# Tuning a nanobody against a Hymenobacter cupin

A phenylalanine on a strand near the N terminus marks this site on the target, a cupin domain-containing protein from Hymenobacter. It offers a binder both a backbone to hydrogen-bond with and an aromatic ring beside a helix.

Target sequence: MDATFLVKVSEKDTEGRCVIFDTLRPEKVGPALHKHDNCDEWFQVLEGEFKFQAGEEIMRLKVGDTLLVPRGTAHAFVKTSEGAGRLIVMHQPAARMEEYFRTASKLKDQSVEGRRALAASYGTQFVGPALKPD

Starting nanobody: EVQLQASGGGLVQAGGSLRLSCAASRSDLINPPMGWYRQAPGKQRELVASITFNGNTKYPDSVKGRFAISRDNAENTVYLQMNSLKPEDTAVYYCNTRLSPREQFWGQGTQVTVSS

In silico complex, binder last:
Amino acid sequence: MDATFLVKVSEKDTEGRCVIFDTLRPEKVGPALHKHDNCDEWFQVLEGEFKFQAGEEIMRLKVGDTLLVPRGTAHAFVKTSEGAGRLIVMHQPAARMEEYFRTASKLKDQSVEGRRALAASYGTQFVGPALKPD
Amino acid sequence: EVQLQASGGGLVQAGGSLRLSCAASRSDLINPPMGWYRQAPGKQRELVASITFNGNTKYPDSVKGRFAISRDNAENTVYLQMNSLKPEDTAVYYCNTRLSPREQFWGQGTQVTVSS
């Protein structure tokens, strides 16, 4: 996971009602296909261009475009443009996603198995491969 | 808030080694890239090493092969191993983290002095 997150709105600020991240994506890689059992996820492209999958739909988003991924919907994304990309990401409810990212950052077992076990304990299931940028 | 504390500088003879460390605390940033920069008197601050959360590194030619950056994500700490030091490496060394090129955060510098 080669992404930086800045916590714009902490889950503690909202008593768990939402969390908002600004995330920098420097490389043409992204998370494997996954779903959140316990929160909806919303995206806005701030910089760069991204390919998204939501369910069976593939779409390309540019600066200003948004996407809501309801809970239980499998999704993935990858930066397709050169240079750094940026997304605003919101989870509603927060579903302890801030805690998840902070815990994952410090995890001793950084293997795929270790990271996915942690993700599962926070309601995130990986269900398929990462998107290719093309 | 991001707080960075750099340490490990000092005086060393040419050909010697030093290890710098920089610990981050109280951070709104998660998985940030980290880097080391240096500034000699009368010169611009220059990149010495950078490392992403996943461990990808970059070095300028002037230090490549002599300096190694590493990180301990569990301890929120980045290190710079400096080997085969030269008098030209004398500078104040700063650690850095960033959200983007425009949103950078800097620690206090630590002096490295390499004597002939």
């Amino acid at each position: 996971m080669d992404a930086t997150f800045l916590v714009k709105v902490s889950e503690k600020d909202t008593e768990g009602r939402c969390v908002i991240f600004d995330t920098l994506r420097p490389e043409k890689v992204g998370p494997a296909l996954h779903k959140h059992d316990n929160c909806d996820e919303w995206f806005q492209v701030l910089e760069g261009e991204f390919k998204f999958q939501a369910g069976e739909e593939i779409m390309r988003l540019k600066v200003g475009d948004t996407l809501l991924v309801p809970r239980g919907t499998a999704h993935a994304f990858v930066k397709t443009s050169e240079g750094a990309g940026r997304l605003i990401v919101m989870h509603q409810p927060a579903a302890r996603m801030e805690e998840y990212f902070r815990t994952a950052s410090k995890l001793k077992d950084q293997s795929v198995e270790g990271r996915r076990a942690l993700a599962a304990s926070y309601g995130t299931q990986f269900v398929g491969p990462a998107l290719k940028p093309d | 808030e991001v707080q960075l504390q750099a340490s490990g500088g000092g005086l060393v003879q040419a050909g010697g080694s030093l290890r710098l460390s920089c610990a981050a605390s109280r951070s709104d940033l998660i998985n940030p890239p980290m880097g080391w920069y240096r500034q000699a008197p009368g010169k611009q601050r220059e990149l010495v090493a950078s490392i992403t959360f996943n461990g990808n590194t970059k070095y300028p030619d002037s230090v490549k092969g002599r300096f190694a950056i590493s990180r301990d994500n569990a301890e929120n700490t980045v290190y710079l191993q400096m080997n085969s030091l030269k008098p030209e490496d004398t500078a104040v060394y700063y650690c850095n983290t960033r959200l983007s090129p425009r949103e950078q955060f800097w620690g206090q510098g630590t002096q490295v002095t390499v004597s002939s």

All structures and binding effects here come from computational prediction, not from experiment. Numbering runs sequentially along each chain, without an antibody scheme.

Initially, the binder's Asp28 and Ile30 in CDR1 pair their backbones with target Val7 and that phenylalanine, Phe5. CDR2 meets target Asp2 and Ser105, while CDR3 reaches target Thr4, Leu6 and Arg86. Each step modifies the working design, meaning the best so far, and substitutions always refer to the binder.

## 1. Ile30Glu and Thr52Gly

Ile30Glu with Thr52Gly is predicted to diminish binding sharply, and the variant cannot be placed reliably. Binder Ile30 normally rests against target Phe5, Phe101 and Arg102, while Thr52 in CDR2 hydrogen-bonds to target Asp2. Burying a carboxylate among aromatic rings is probably costly, but glycine also removes a hydroxyl, so either could be responsible.

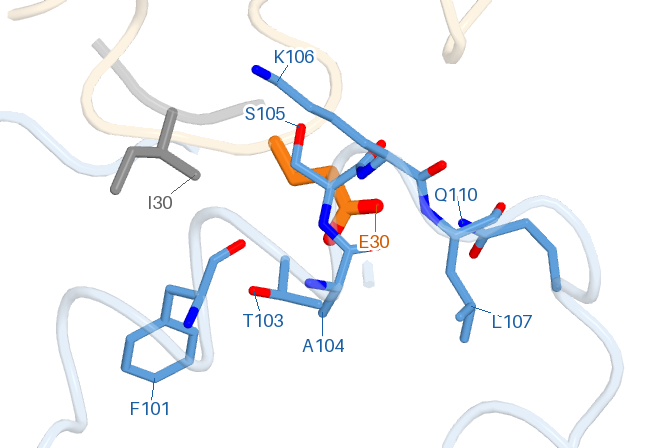
Ile30Glu is overlaid on the earlier pose, with the old side chain gray, the new one orange, and target residues including Phe101 and Ser105 blue. Dashes in these pictures mark polar contacts in a single prediction; a bond that most other predictions lack is treated as absent in the text.

## 2. Leu29Ile and Pro101Arg

With Leu29Ile and Pro101Arg, predicted affinity increases, and both enter the working design. In CDR1, Leu29 lies against target Leu6, whereas Ile29 only grazes target Thr4 and Phe5. Neither residue at CDR3 position 101 holds a consistent contact.

The gain may be indirect. Binder Ile30 picks up target Val7, binder Phe53 reaches target Met1, and binder Asn56 bonds to target Glu27, although binder Asn31 loses its hydrogen bond to target Ser105.

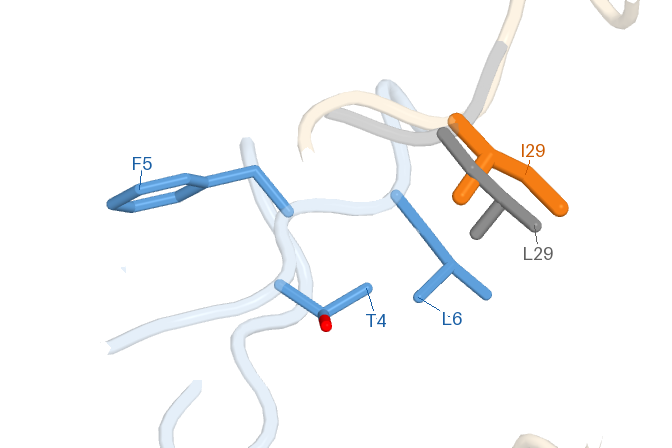
Leu29Ile is shown beside target Thr4, Phe5 and Leu6.

## 3. Ile30Gln and Thr52Lys

Combining Ile30Gln and Thr52Lys is expected to reduce affinity greatly, leaving no dependable binding geometry. Glutamine brings a polar amide to the largely nonpolar patch around target Phe5, Val7 and Phe101. That mismatch is a plausible cause, though the long lysine may also fit poorly where threonine just brushes target Asp2 and Glu27.

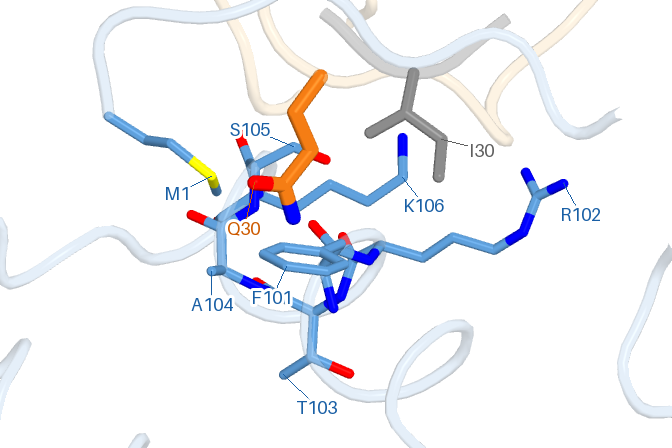
Ile30Gln is overlaid on the earlier pose near target Phe101, Arg102 and Ser105.

## 4. Asp28Trp

Asp28Trp leaves predicted affinity about the same and is not adopted at this step. The backbone hydrogen bond to target Val7 survives, as it needs no particular side chain. Binder Trp28 and Ile29 both gain contact with target Leu6, without an evident net benefit.

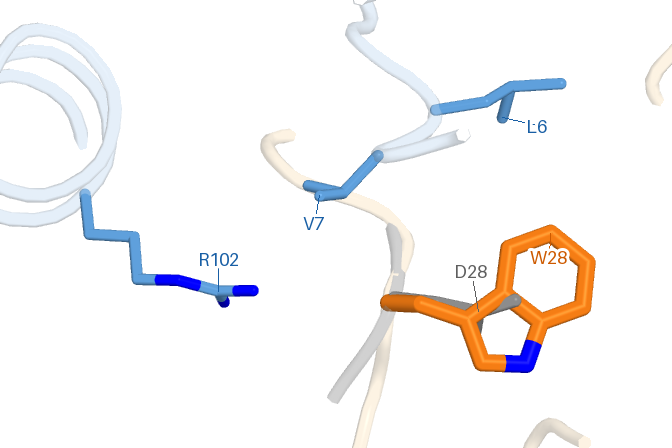
Asp28Trp appears with target Leu6, Val7 and Arg102.

## 5. Asn54Lys

Predicted binding is essentially unchanged by Asn54Lys, so asparagine stays. Either side chain at this CDR2 position sits against target Asp2, and lysine forms no salt bridge despite its complementary charge. Binder Asn31 regains its bond to target Ser105 while binder Phe53 leaves target Met1, perhaps an even trade.

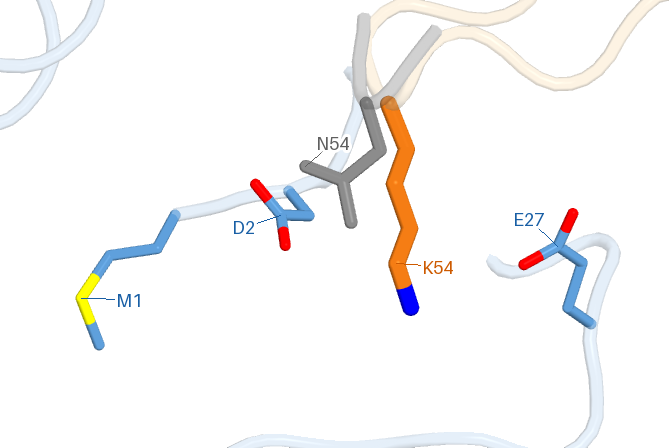
Asn54Lys is drawn with target Met1, Asp2 and Glu27.

## 6. Asn56Ser and Leu99Asn

Together, Asn56Ser and Leu99Asn are predicted to boost binding greatly, and both are kept. Locally there are only losses: Ser56 in CDR2 gives up the hydrogen bond to target Glu27, and Asn99 in CDR3 retains target Leu6 but releases Leu24.

Nearby, however, binder Ser100 gains hydrogen bonds to the backbone and side chain of target Asp22, and binder Asp28 settles against target Leu6. Binder Glu103 loses its salt bridge to target Arg86. A better-seated CDR3 may explain the gain, though neither substitution can be credited alone.

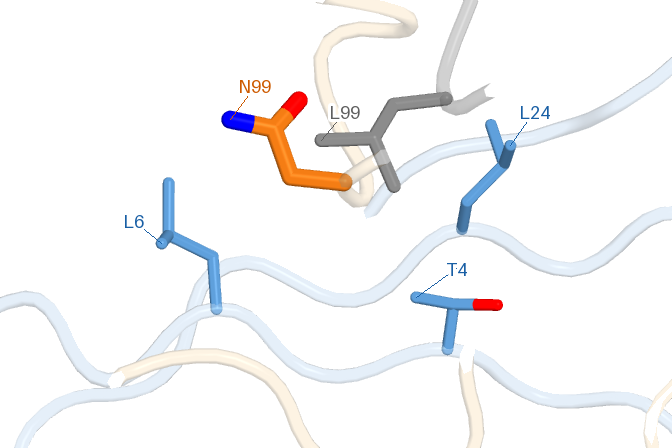
Leu99Asn is shown with target Thr4, Leu6 and Leu24.

## 7. Ile29Gln and Arg102Met

After Ile29Gln and Arg102Met, predicted affinity decreases steeply and the binder's placement becomes uncertain. In the working design, Arg102 of CDR3 lies against target Leu24 and forms a salt bridge with target Glu47. Methionine cannot supply that charge, although it would avoid repulsion from target Arg86. The lightly contacting binder Ile29 turns polar too, so the causes are entangled.

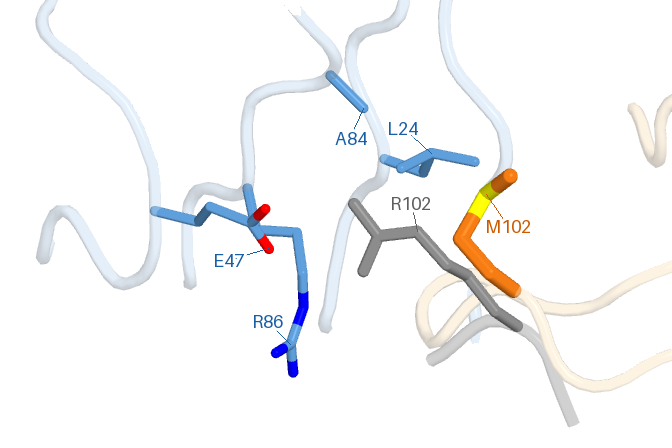
Arg102Met appears among target Leu24, Glu47, Ala84 and Arg86.

## 8. Pro32Leu and Asn54Ile

Pro32Leu plus Asn54Ile is expected to reduce affinity severely, with no trustworthy complex emerging. Binder Pro32 only skims target Thr4, but its ring may hold CDR1 in shape. Isoleucine at binder position 54 would put a hydrocarbon beside charged target Asp2, where both tolerated residues are polar. Either effect could matter.

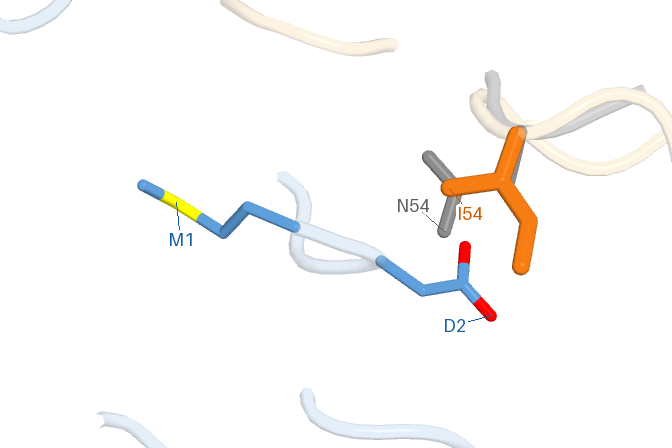
Asn54Ile is shown near target Met1 and Asp2.

## 9. Ile29Trp and Phe53Asn

Ile29Trp and Phe53Asn are predicted to diminish binding drastically, and the new contacts cannot be read with confidence. Phe53 in CDR2 normally leans on Ser105 of the target helix, and asparagine offers much less surface. A bulky tryptophan at binder position 29 might separately distort CDR1.

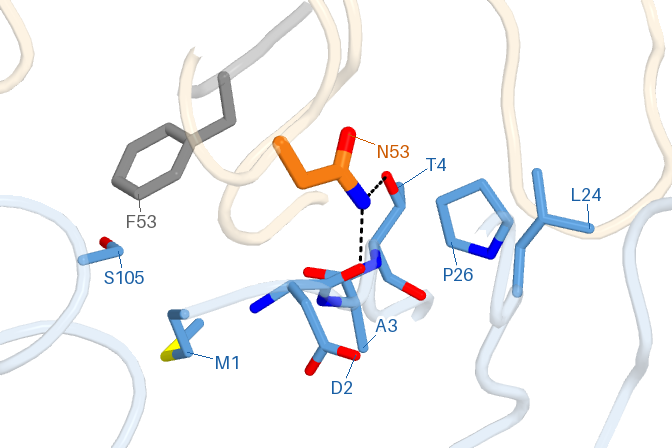
Phe53Asn is drawn with target residues including Met1, Asp2 and Ser105.

## 10. Ile30Gln and Arg102Lys

With Ile30Gln and Arg102Lys, predicted affinity decreases sharply and no convincing arrangement remains. Lysine preserves the charge facing target Glu47, though with different reach. Glutamine again replaces the hydrocarbon against target Phe5, Val7 and Phe101, making it the likelier culprit, but it is not tested alone.

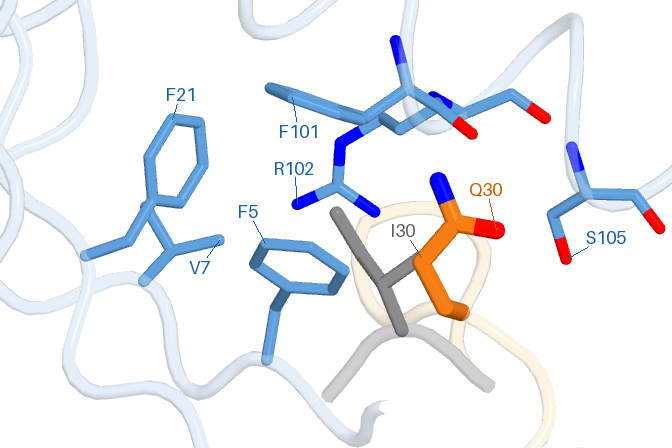
Ile30Gln is overlaid on the earlier pose among target Phe5, Val7, Phe21 and Phe101.

## 11. Pro32His and Arg101Tyr

Introducing Pro32His and Arg101Tyr is expected to reduce affinity greatly, leaving the interface unresolved. Binder Arg101 by now touches target Leu6 and sits near the like-charged target Arg86. Tyrosine would remove that repulsion, so the contacts offer little explanation. As in step 8, losing the CDR1 proline may matter.

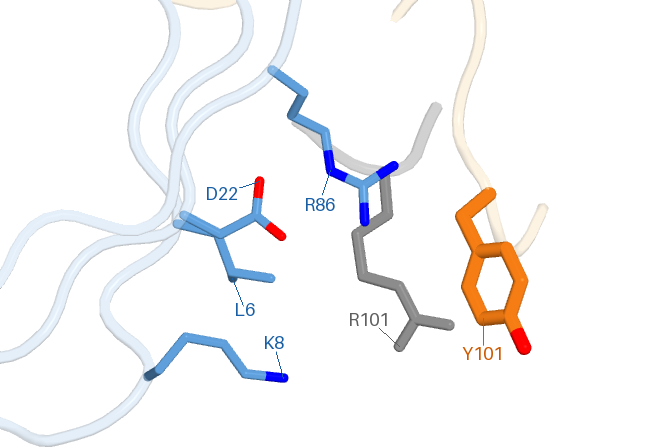
Arg101Tyr is overlaid on the earlier pose beside target Leu6, Lys8, Asp22 and Arg86.

## 12. Ile30Thr and Ser56Ala

Ile30Thr with Ser56Ala is predicted to diminish binding severely, again without a reliable placement. Binder Ser56 has no persistent target partner, which points suspicion at position 30. Threonine keeps isoleucine's branching but is smaller and more polar, probably a poor match for target Phe5 and Phe101.

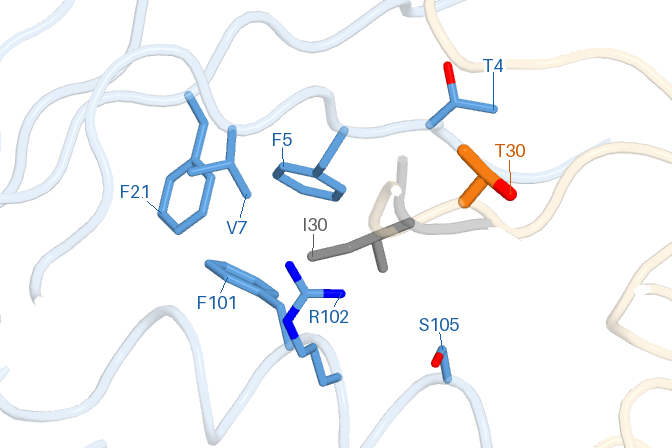
Ile30Thr appears with target Phe5, Val7, Phe21 and Phe101.

## 13. Asp28Trp

Asp28Trp, made on the current working design, is expected to enhance affinity and is carried forward. The backbone bond to target Val7 persists, while the residue trades contact with target Leu6 for Val7 and Ser10. Binder framework residue Glu1 takes up target Leu6 as binder Asn99 and Arg101 leave it, and binder Asn31 loses a hydrogen bond to the backbone of target Ala3.

In step 4, the same tryptophan lies against target Leu6 to no advantage. The substitutions from step 6 apparently let its broad ring find a more useful position.

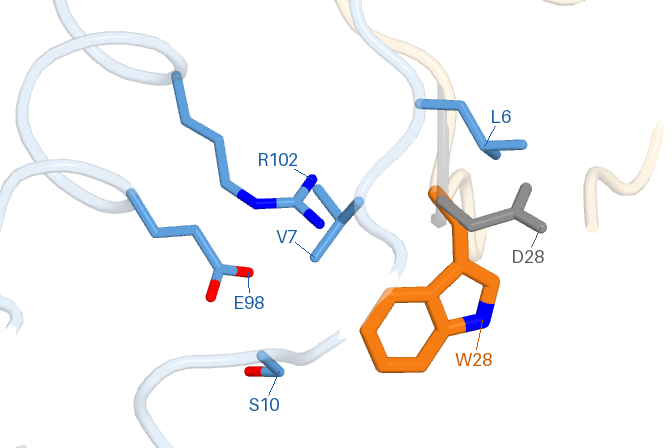
Asp28Trp is shown with target Leu6, Val7, Ser10, Glu98 and Arg102.

## 14. Phe53Leu and Arg98Asn

With Phe53Leu and Arg98Asn, predicted affinity decreases steeply and the complex is poorly defined. Binder Phe53 contacts target Ser105 and bonds through its backbone to target Asp2, and leucine may not replace its flat ring. Arg98 in CDR3 hardly reaches target Thr4 but could support its own loop, so the blame cannot be assigned.

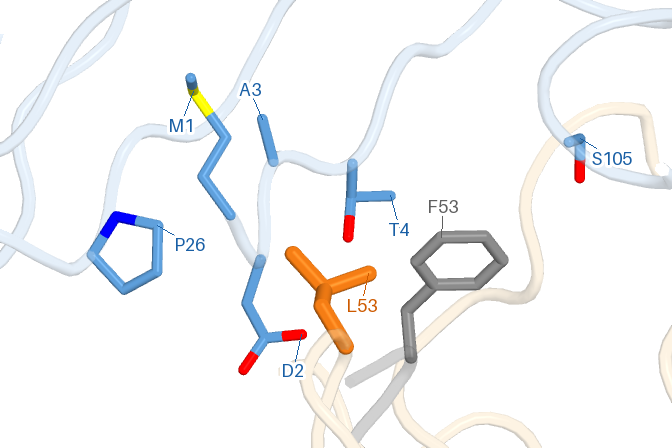
Phe53Leu is overlaid on the earlier pose near target Met1, Asp2 and Ser105.

## 15. Ile29Gln

Ile29Gln alone is predicted to diminish binding drastically, leaving no credible docking arrangement. The faint contacts of binder Ile29 with target Thr4, Phe5 and Leu6 do not explain this. Its hydrophobic side chain may instead brace CDR1 so that its neighbors can pair with the target strand. This substitution could also account for step 7, leaving the effect of Arg102Met unknown.

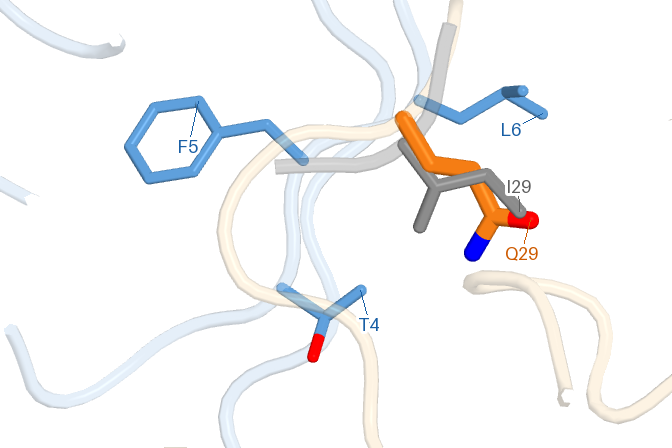
Ile29Gln is drawn beside target Thr4, Phe5 and Leu6.

## 16. Trp28Asp and Arg101Ser

Trp28Asp with Arg101Ser is expected to reduce affinity, so neither is kept. Binder Asp28 retains the backbone bond but exchanges packing against target Val7 and Ser10 for Leu6. Binder Ser101 escapes arginine's repulsion from target Lys8 and only grazes target Arg86. Binder Asn99 replaces Glu1 at target Leu6, and binder Ser100 loses target Thr4. Losing tryptophan is a reasonable explanation given step 13, though serine may contribute.

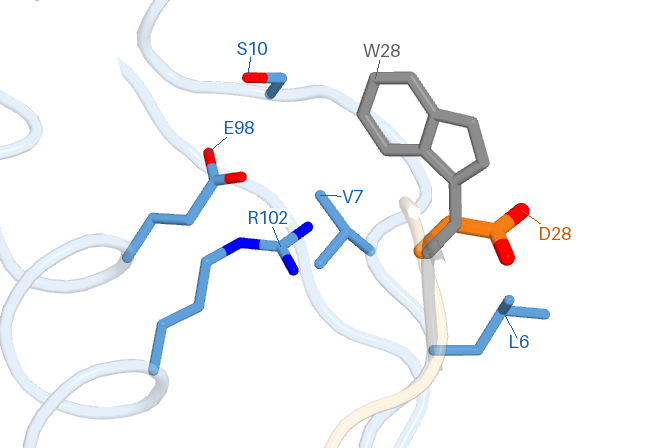
Trp28Asp appears with target Leu6, Val7, Ser10, Glu98 and Arg102.

## The resulting design and what the target wants

The best design overall carries Asp28Trp, Leu29Ile, Asn56Ser, Leu99Asn and Pro101Arg. Its predicted binding is far better than the starting nanobody's, and its interface is modelled with confidence.

Final sequence: EVQLQASGGGLVQAGGSLRLSCAASRSWIINPPMGWYRQAPGKQRELVASITFNGSTKYPDSVKGRFAISRDNAENTVYLQMNSLKPEDTAVYYCNTRNSRREQFWGQGTQVTVSS

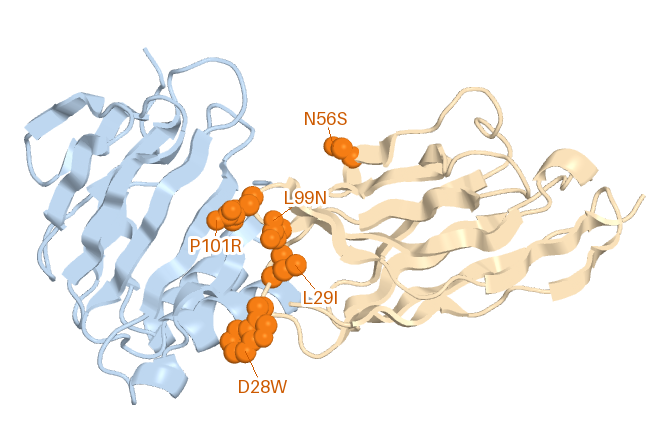
The whole final complex shows the target in pale blue and the binder in pale orange, with side chains that differ from the start as orange spheres.

The predictions favor a CDR1 that pairs its backbone with target Phe5 and Val7. On the binder, that goes with isoleucine at 30 against the aromatic patch, an aliphatic residue at 29, and tryptophan at 28 once Ser56 and Asn99 are present.

In CDR2, the favored design keeps aromatic Phe53 against target Ser105, with polar residues at 52 and 54 facing target Asp2. In CDR3, it has small, polar Ser100 bonding to target Asp22 and positive Arg102 pairing with target Glu47.

The predictions argue most directly against glutamine at binder position 29. They also discourage polar residues at 30 and replacing binder Pro32 or Phe53, although that evidence comes entirely from paired substitutions.